Client: The target is a DUF3997 domain-containing protein from Bacteroidaceae, possibly just one domain of it: MDFGKSDVYEAGYDEHFILTKNYKEIGNSHTFNKNITEYYIIPVDNAQNHFDAQENYIGPLTKEDFDAKRKELGVSDDITFERL

My starting antibody Fv, with heavy chain (HC) and light chain (LC) each numbered sequentially, is: VH: QVQLKESGPGLVAPSQSLSITCTVSGFSLSSYSINWVRQPPEKGLEWLGMISRSGSTNYNSALKSRLSITKDNSKSQVFLKMNSLQTDDTARYYCAMVKVPFSFAYWGQGTLVTVSA VL: NIMMTQSPSSLAVSAGEKVTMSCKSSQSLQFGDINLHFLAWYQQKPGQSPKLLIYWAKLQYSGVPDRFTGSGSGTDFTLTINSVQTEDLAVYYCHQGAQGNTFGGGTKLEIK

Where does it sit?

Consultant: Every structure and binding outcome here is a model's prediction, not a measurement. The LC's first binding loop lies across target Y40, I42, Q54 and Y57, and its third meets H50 and F51. The HC's third loop covers target Y13, I18 and V44, while HC R53 forms a salt bridge with target D45.

Client: What about HC T57M + HC P101M + LC I34F?

Consultant: HC T57 has no steady contact, HC P101 rests on target Y13, I18 and V44, and LC I34 on Y40, I42 and Y57. Predicted binding is about unchanged. The phenylalanine also reaches target K5, V8 and T20, but HC M101 loses V44 and the salt bridge goes, so gains may cancel losses.

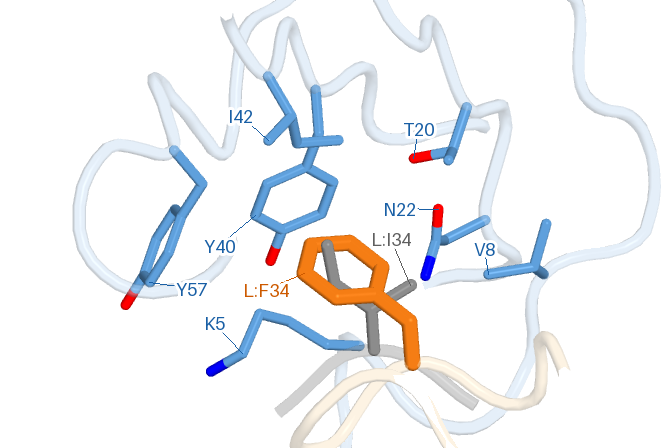
LC I34F near target V8, Y40, I42 and Y57, with the old side chain gray, the new orange and target residues blue. These views use one predicted model apiece and draw its polar contacts as dashes; a bond that most other predictions lack is treated as absent in the text.

Client: And HC N58S + HC P101G + HC F102I?

Consultant: HC N58 is off the interface, while the proline and phenylalanine both cover target V44. This design is predicted to bind much more weakly. The new residues make only glancing contacts at best, probably giving up hydrophobic packing with nothing in return.

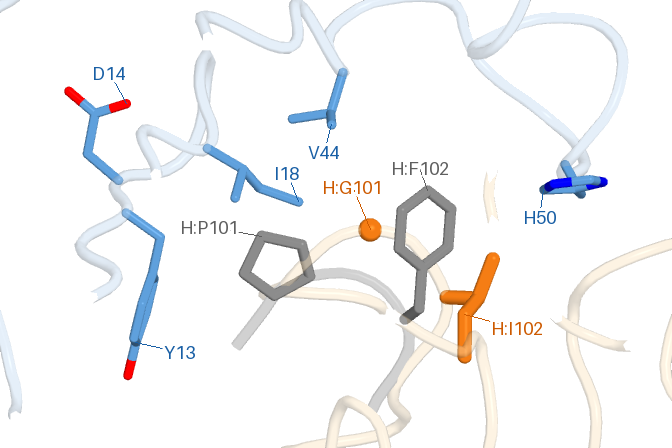
HC F102I + HC P101G near target Y13, I18 and V44.

Client: LC D33E + LC L36V?

Consultant: LC D33 lies against target K5, and LC L36 grazes I18, T20 and I42. Predicted binding is weaker. The valine meets target V8, but the glutamate leaves K5, so keeping the charge does not keep the contact.

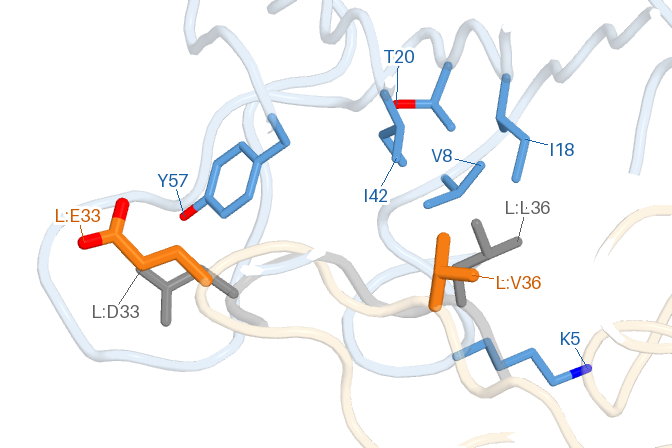
LC L36V + LC D33E near target K5, V8 and Y57.

Client: What of LC D33Y + LC L36T, at those same positions?

Consultant: The modelled interaction gets weaker. The tyrosine trades target K5 for Y57, and the threonine only skims V8. Both designs shorten the leucine, which may be their shared cost.

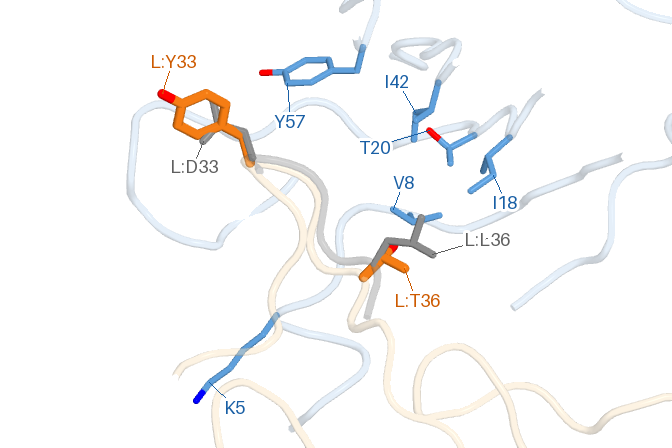
LC D33Y + LC L36T near target K5, V8 and Y57.

Client: How does HC V100L + HC F102L + LC F31Q fare?

Consultant: HC V100 touches target Y13, HC F102 touches V44, and LC F31 nestles among I42, H50, A53, Q54 and Y57. The set is predicted to be harmful. The glutamine retains only Q54, HC L102 leaves V44, and the pose moves. Losing the well-surrounded LC ring is a plausible cause.

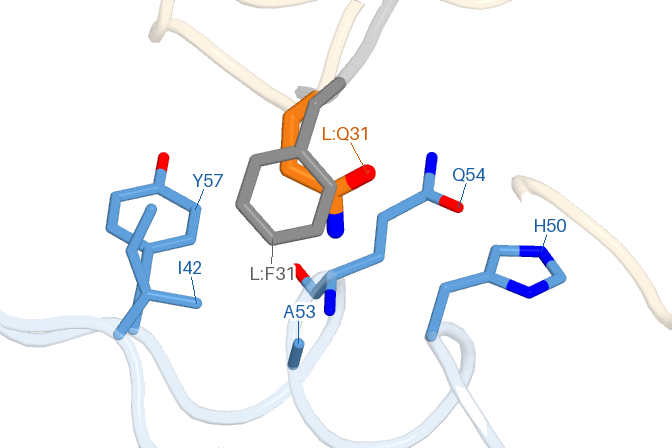
LC F31Q near target I42, H50, Q54 and Y57.

Client: HC S56T + HC V100T + LC G100P?

Consultant: HC S56 has no steady partner, HC V100 sits on target Y13, and LC G100 brushes N49. These mutations are predicted to be harmless. HC T100, shaped like valine, keeps Y13, and the others remain peripheral.

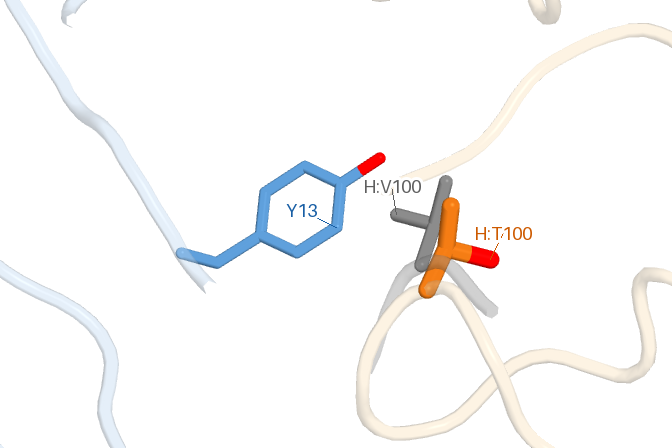
HC V100T beside target Y13.

Client: Take HC P101T + LC Q27M + LC Y55F.

Consultant: The proline spans target Y13, I18 and V44, the glutamine grazes F51, and the tyrosine meets Y13. Predicted binding weakens. The threonine keeps only Y13, though HC V100 takes over the other two, and LC F55 still meets Y13. The contacts offer no clear explanation.

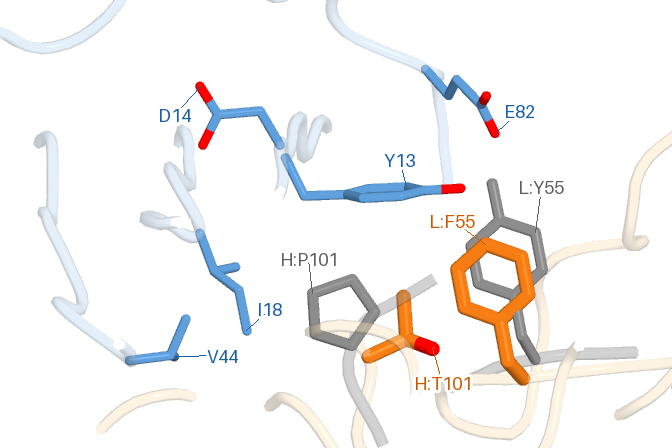
HC P101T + LC Y55F near target Y13, I18 and V44.

Client: LC D33M + LC L36Y + LC Q99I?

Consultant: The aspartate touches target K5, the leucine skims I18, T20 and I42, and the glutamine rests on F51. Predicted binding is far weaker, and the model finds no reliable placement. Crowding by the tyrosine is possible but speculative.

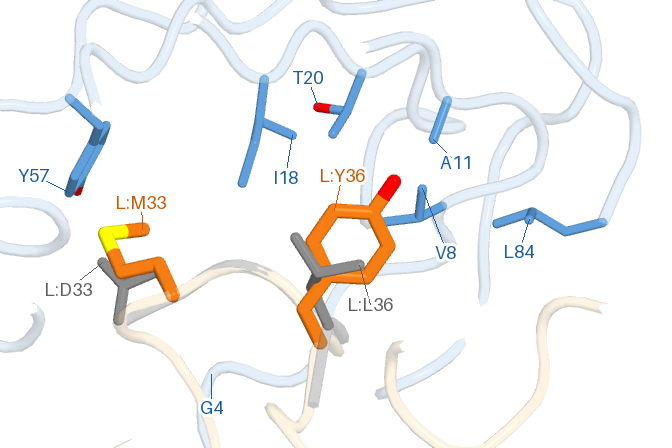
LC D33M + LC L36Y near target V8, I18, T20 and Y57.

Client: What happens with HC K99Y + LC G32V + LC G100N?

Consultant: HC K99 grazes target Y13, LC G32 hydrogen-bonds to Q54 through its backbone, and LC G100 brushes N49. The modelled interaction holds steady. The tyrosine settles on Y13, and the valine keeps the bond while covering Q54 and Y57. LC I34 loses target Y57, perhaps offsetting that.

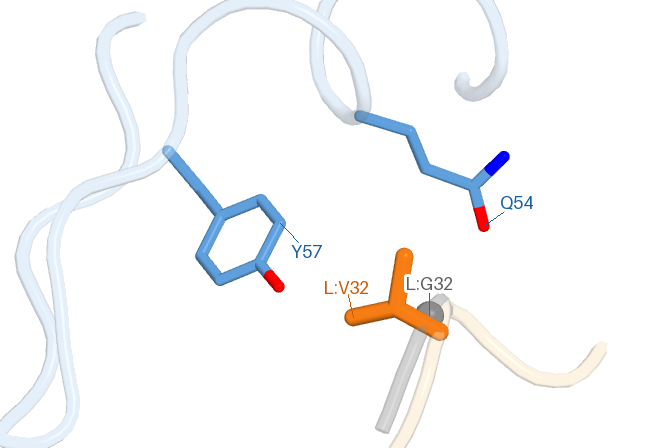
LC G32V beside target Q54 and Y57.

Client: LC G32N + LC D33P?

Consultant: These hold the backbone bond to target Q54 and the K5 contact, respectively. The design is predicted to bind more tightly and becomes the running best. The bond survives, and the proline lies against target Y40 and Y57. LC I34 shifts toward target V8 and T20, and the LC N35 backbone bonds to D7. Proline may stiffen the loop in a shape that suits those tyrosines.

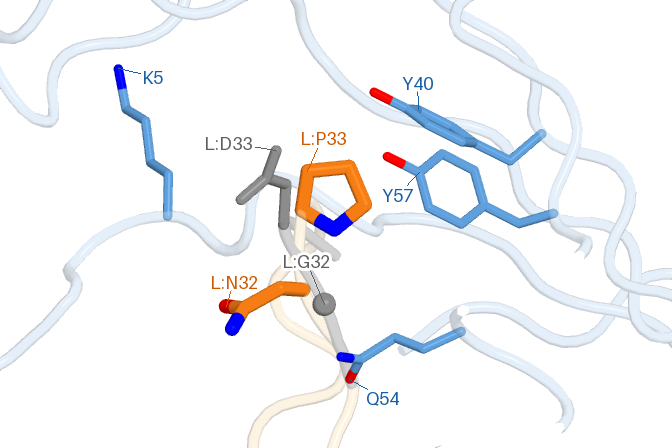
LC D33P + LC G32N near target Y40, Q54 and Y57.

Client: On that background, HC F102G + LC N35S + LC A98F?

Consultant: HC F102 now covers target V44, A47 and N49, LC N35 bonds to D7, and LC A98 touches H50 and pairs with its backbone. Predicted binding is stronger, so all three carry forward. LC F98 contacts target H50, F51 and Q54 and adds a backbone bond to F51. The serine adds a bond to D7, and the LC G97 backbone gains one to H50. Removing the HC ring may let the LC settle closer.

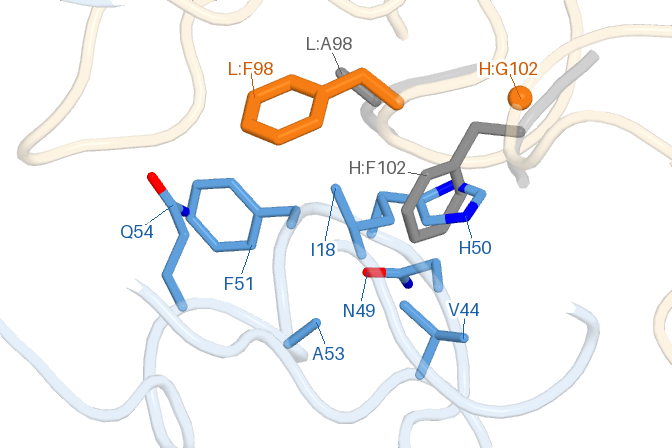
LC A98F + HC F102G near target V44, H50, F51 and Q54.

Client: Then HC V100S + HC P101N + LC Q99N?

Consultant: The valine touches target Y13, the proline Y13, I18 and H50, and the glutamine F51. The set is predicted to be helpful and joins the running best. HC S100 hydrogen-bonds to the target's D14 and E15 backbone and to H50, HC N101 to Y13, and LC N99 to N49. Short polar side chains apparently repay the lost packing when they find partners.

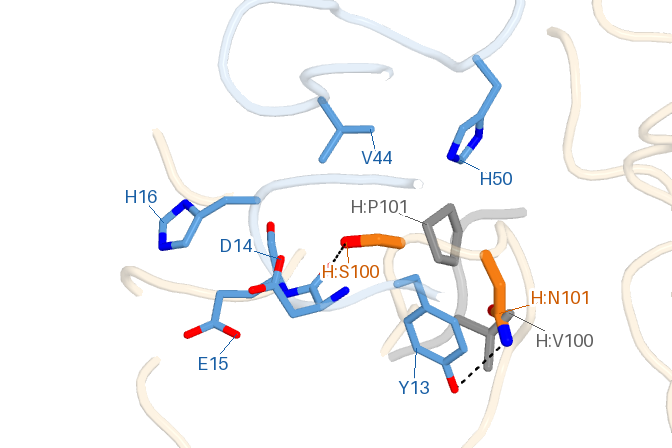
HC V100S + HC P101N near target Y13, D14, E15 and H50, with the old binder laid onto the new pose.

Client: HC S31Y + LC S35L + LC F98N?

Consultant: HC S31 grazes target E15, LC S35 now bonds to the S6 and V8 backbone, and LC F98 covers H50, F51 and Q54. The modelled interaction gets much weaker. The tyrosine reaches target H16, but leucine cannot make the serine's bonds, and asparagine keeps only the backbone bond to F51. Losing two anchors probably explains the altered pose.

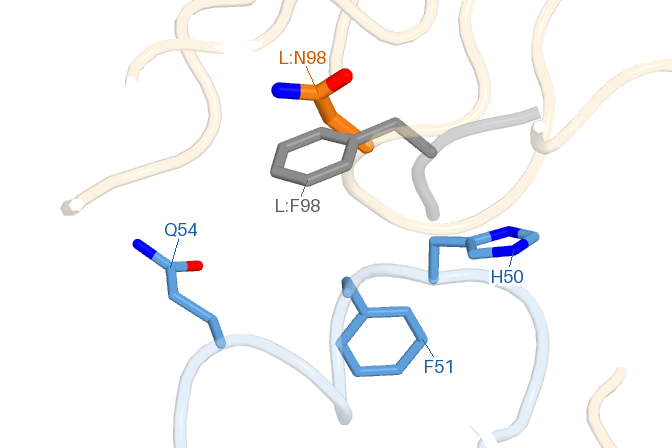
LC F98N near target H50, F51 and Q54.

Client: How about HC R53L + HC S56Q + LC F31N?

Consultant: HC R53 bonds to target D45 and the E15 backbone, HC S56 is free, and LC F31 contacts I42, A53, Q54 and Y57. This is predicted to bind more weakly. The leucine merely touches D45, the asparagine bonds to the target's F51 backbone, and the binder shifts. One new bond seems a poor exchange for a salt bridge and an aromatic anchor.

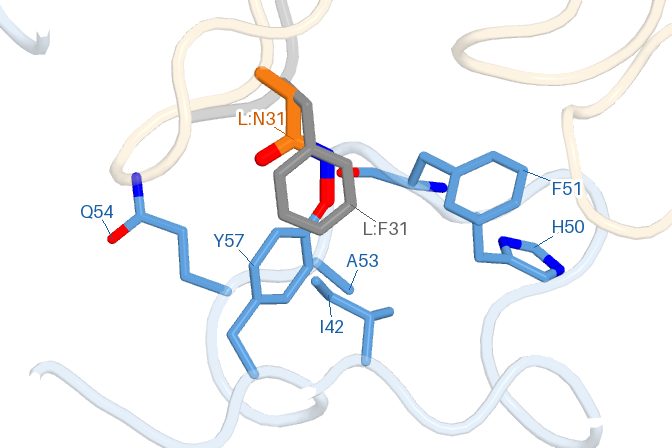
LC F31N near target I42, F51, Q54 and Y57.

Client: HC S31Y + LC S28E + LC L36I?

Consultant: HC S31 grazes target E15, LC S28 has no steady contact, and LC L36 skims V8, A11, I18, T20 and L84. Predicted binding is weaker, despite a new salt bridge from the glutamate to target K5. The isoleucine meets T20, while LC S35 loses its V8 bond. Branching near the backbone may disturb this loop.

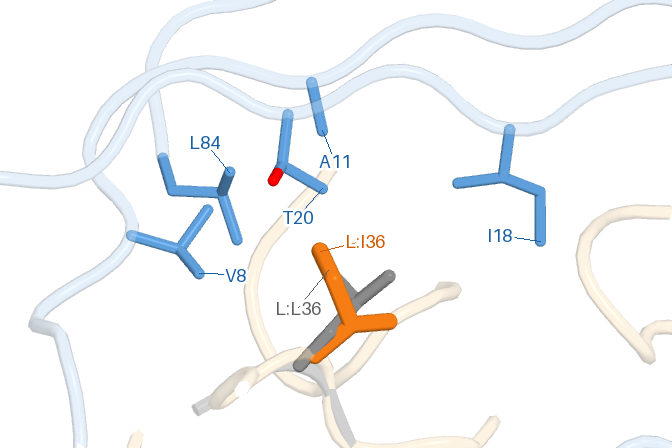
LC L36I near target V8, I18 and T20.

Client: LC P33V + LC F98V + LC N99W?

Consultant: The proline rests on target Y40 and Y57, the phenylalanine on H50, F51 and Q54, and the asparagine bonds to N49. These are predicted to be very harmful. Both valines make only light contact and the tryptophan finds no steady partner, likely loosening two loops at once.

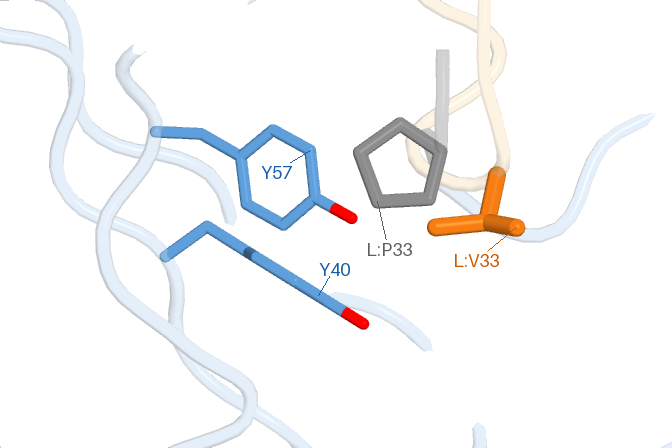
LC P33V beside target Y40 and Y57.

Client: And LC P33D + LC L59I + LC G97D?

Consultant: LC P33 lies on the two target tyrosines, LC L59 on E82 and L84, and the LC G97 backbone bonds to H50. The modelled interaction weakens. The isoleucine keeps its contacts and LC D97 adds a bond to H50, but LC D33 has no steady partner, making the proline's loss the likeliest cause.

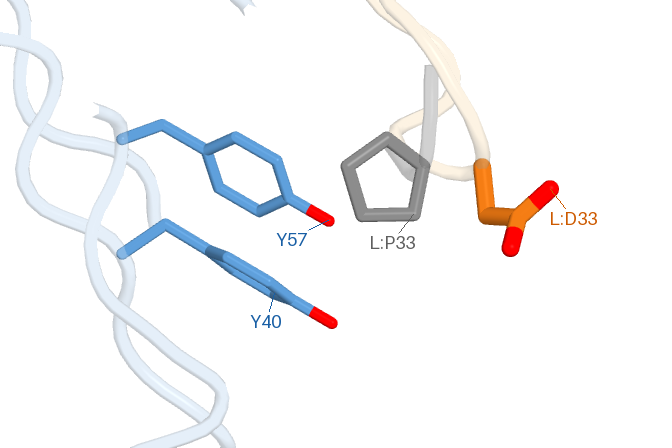
LC P33D beside target Y40 and Y57.

Client: Which design comes out best?

Consultant: The one with HC V100S + HC P101N + HC F102G + LC G32N + LC D33P + LC N35S + LC A98F + LC Q99N, predicted to bind much more tightly than the start: VH: QVQLKESGPGLVAPSQSLSITCTVSGFSLSSYSINWVRQPPEKGLEWLGMISRSGSTNYNSALKSRLSITKDNSKSQVFLKMNSLQTDDTARYYCAMVKSNGSFAYWGQGTLVTVSA VL: NIMMTQSPSSLAVSAGEKVTMSCKSSQSLQFNPISLHFLAWYQQKPGQSPKLLIYWAKLQYSGVPDRFTGSGSGTDFTLTINSVQTEDLAVYYCHQGFNGNTFGGGTKLEIK

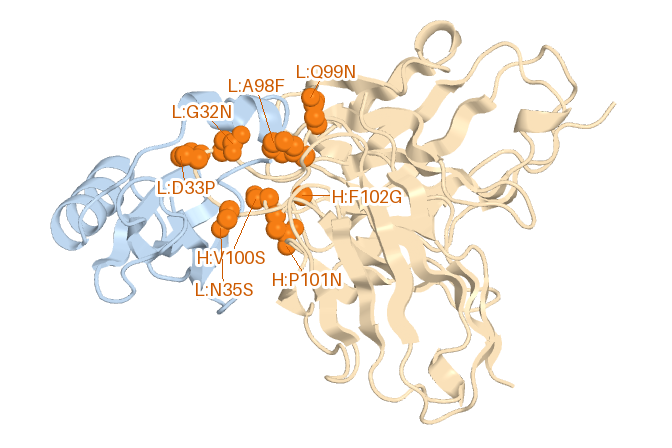
The final complex, with the target pale blue, the binder pale orange and side chains that differ from the start as orange spheres.

Client: So what does this target want?

Consultant: The predictions favor aromatic rings at LC 31 and 98, around target I42, H50, F51, Q54 and Y57, and proline at LC 33 against Y40 and Y57. They favor short hydrogen-bonding side chains at HC 100 and 101 for the target's Y13–E15 stretch, LC 35 for its S6 and V8 backbone, and LC 99 for N49. Glycine fits at HC 102 alongside LC F98, and the best design retains HC R53 opposite target D45.

They disfavor polar replacements for those LC rings, replacing LC P33 or LC L36, and stripping packing from the HC loop without compensation. Since the mutations come in groups, each single-position preference is an inference.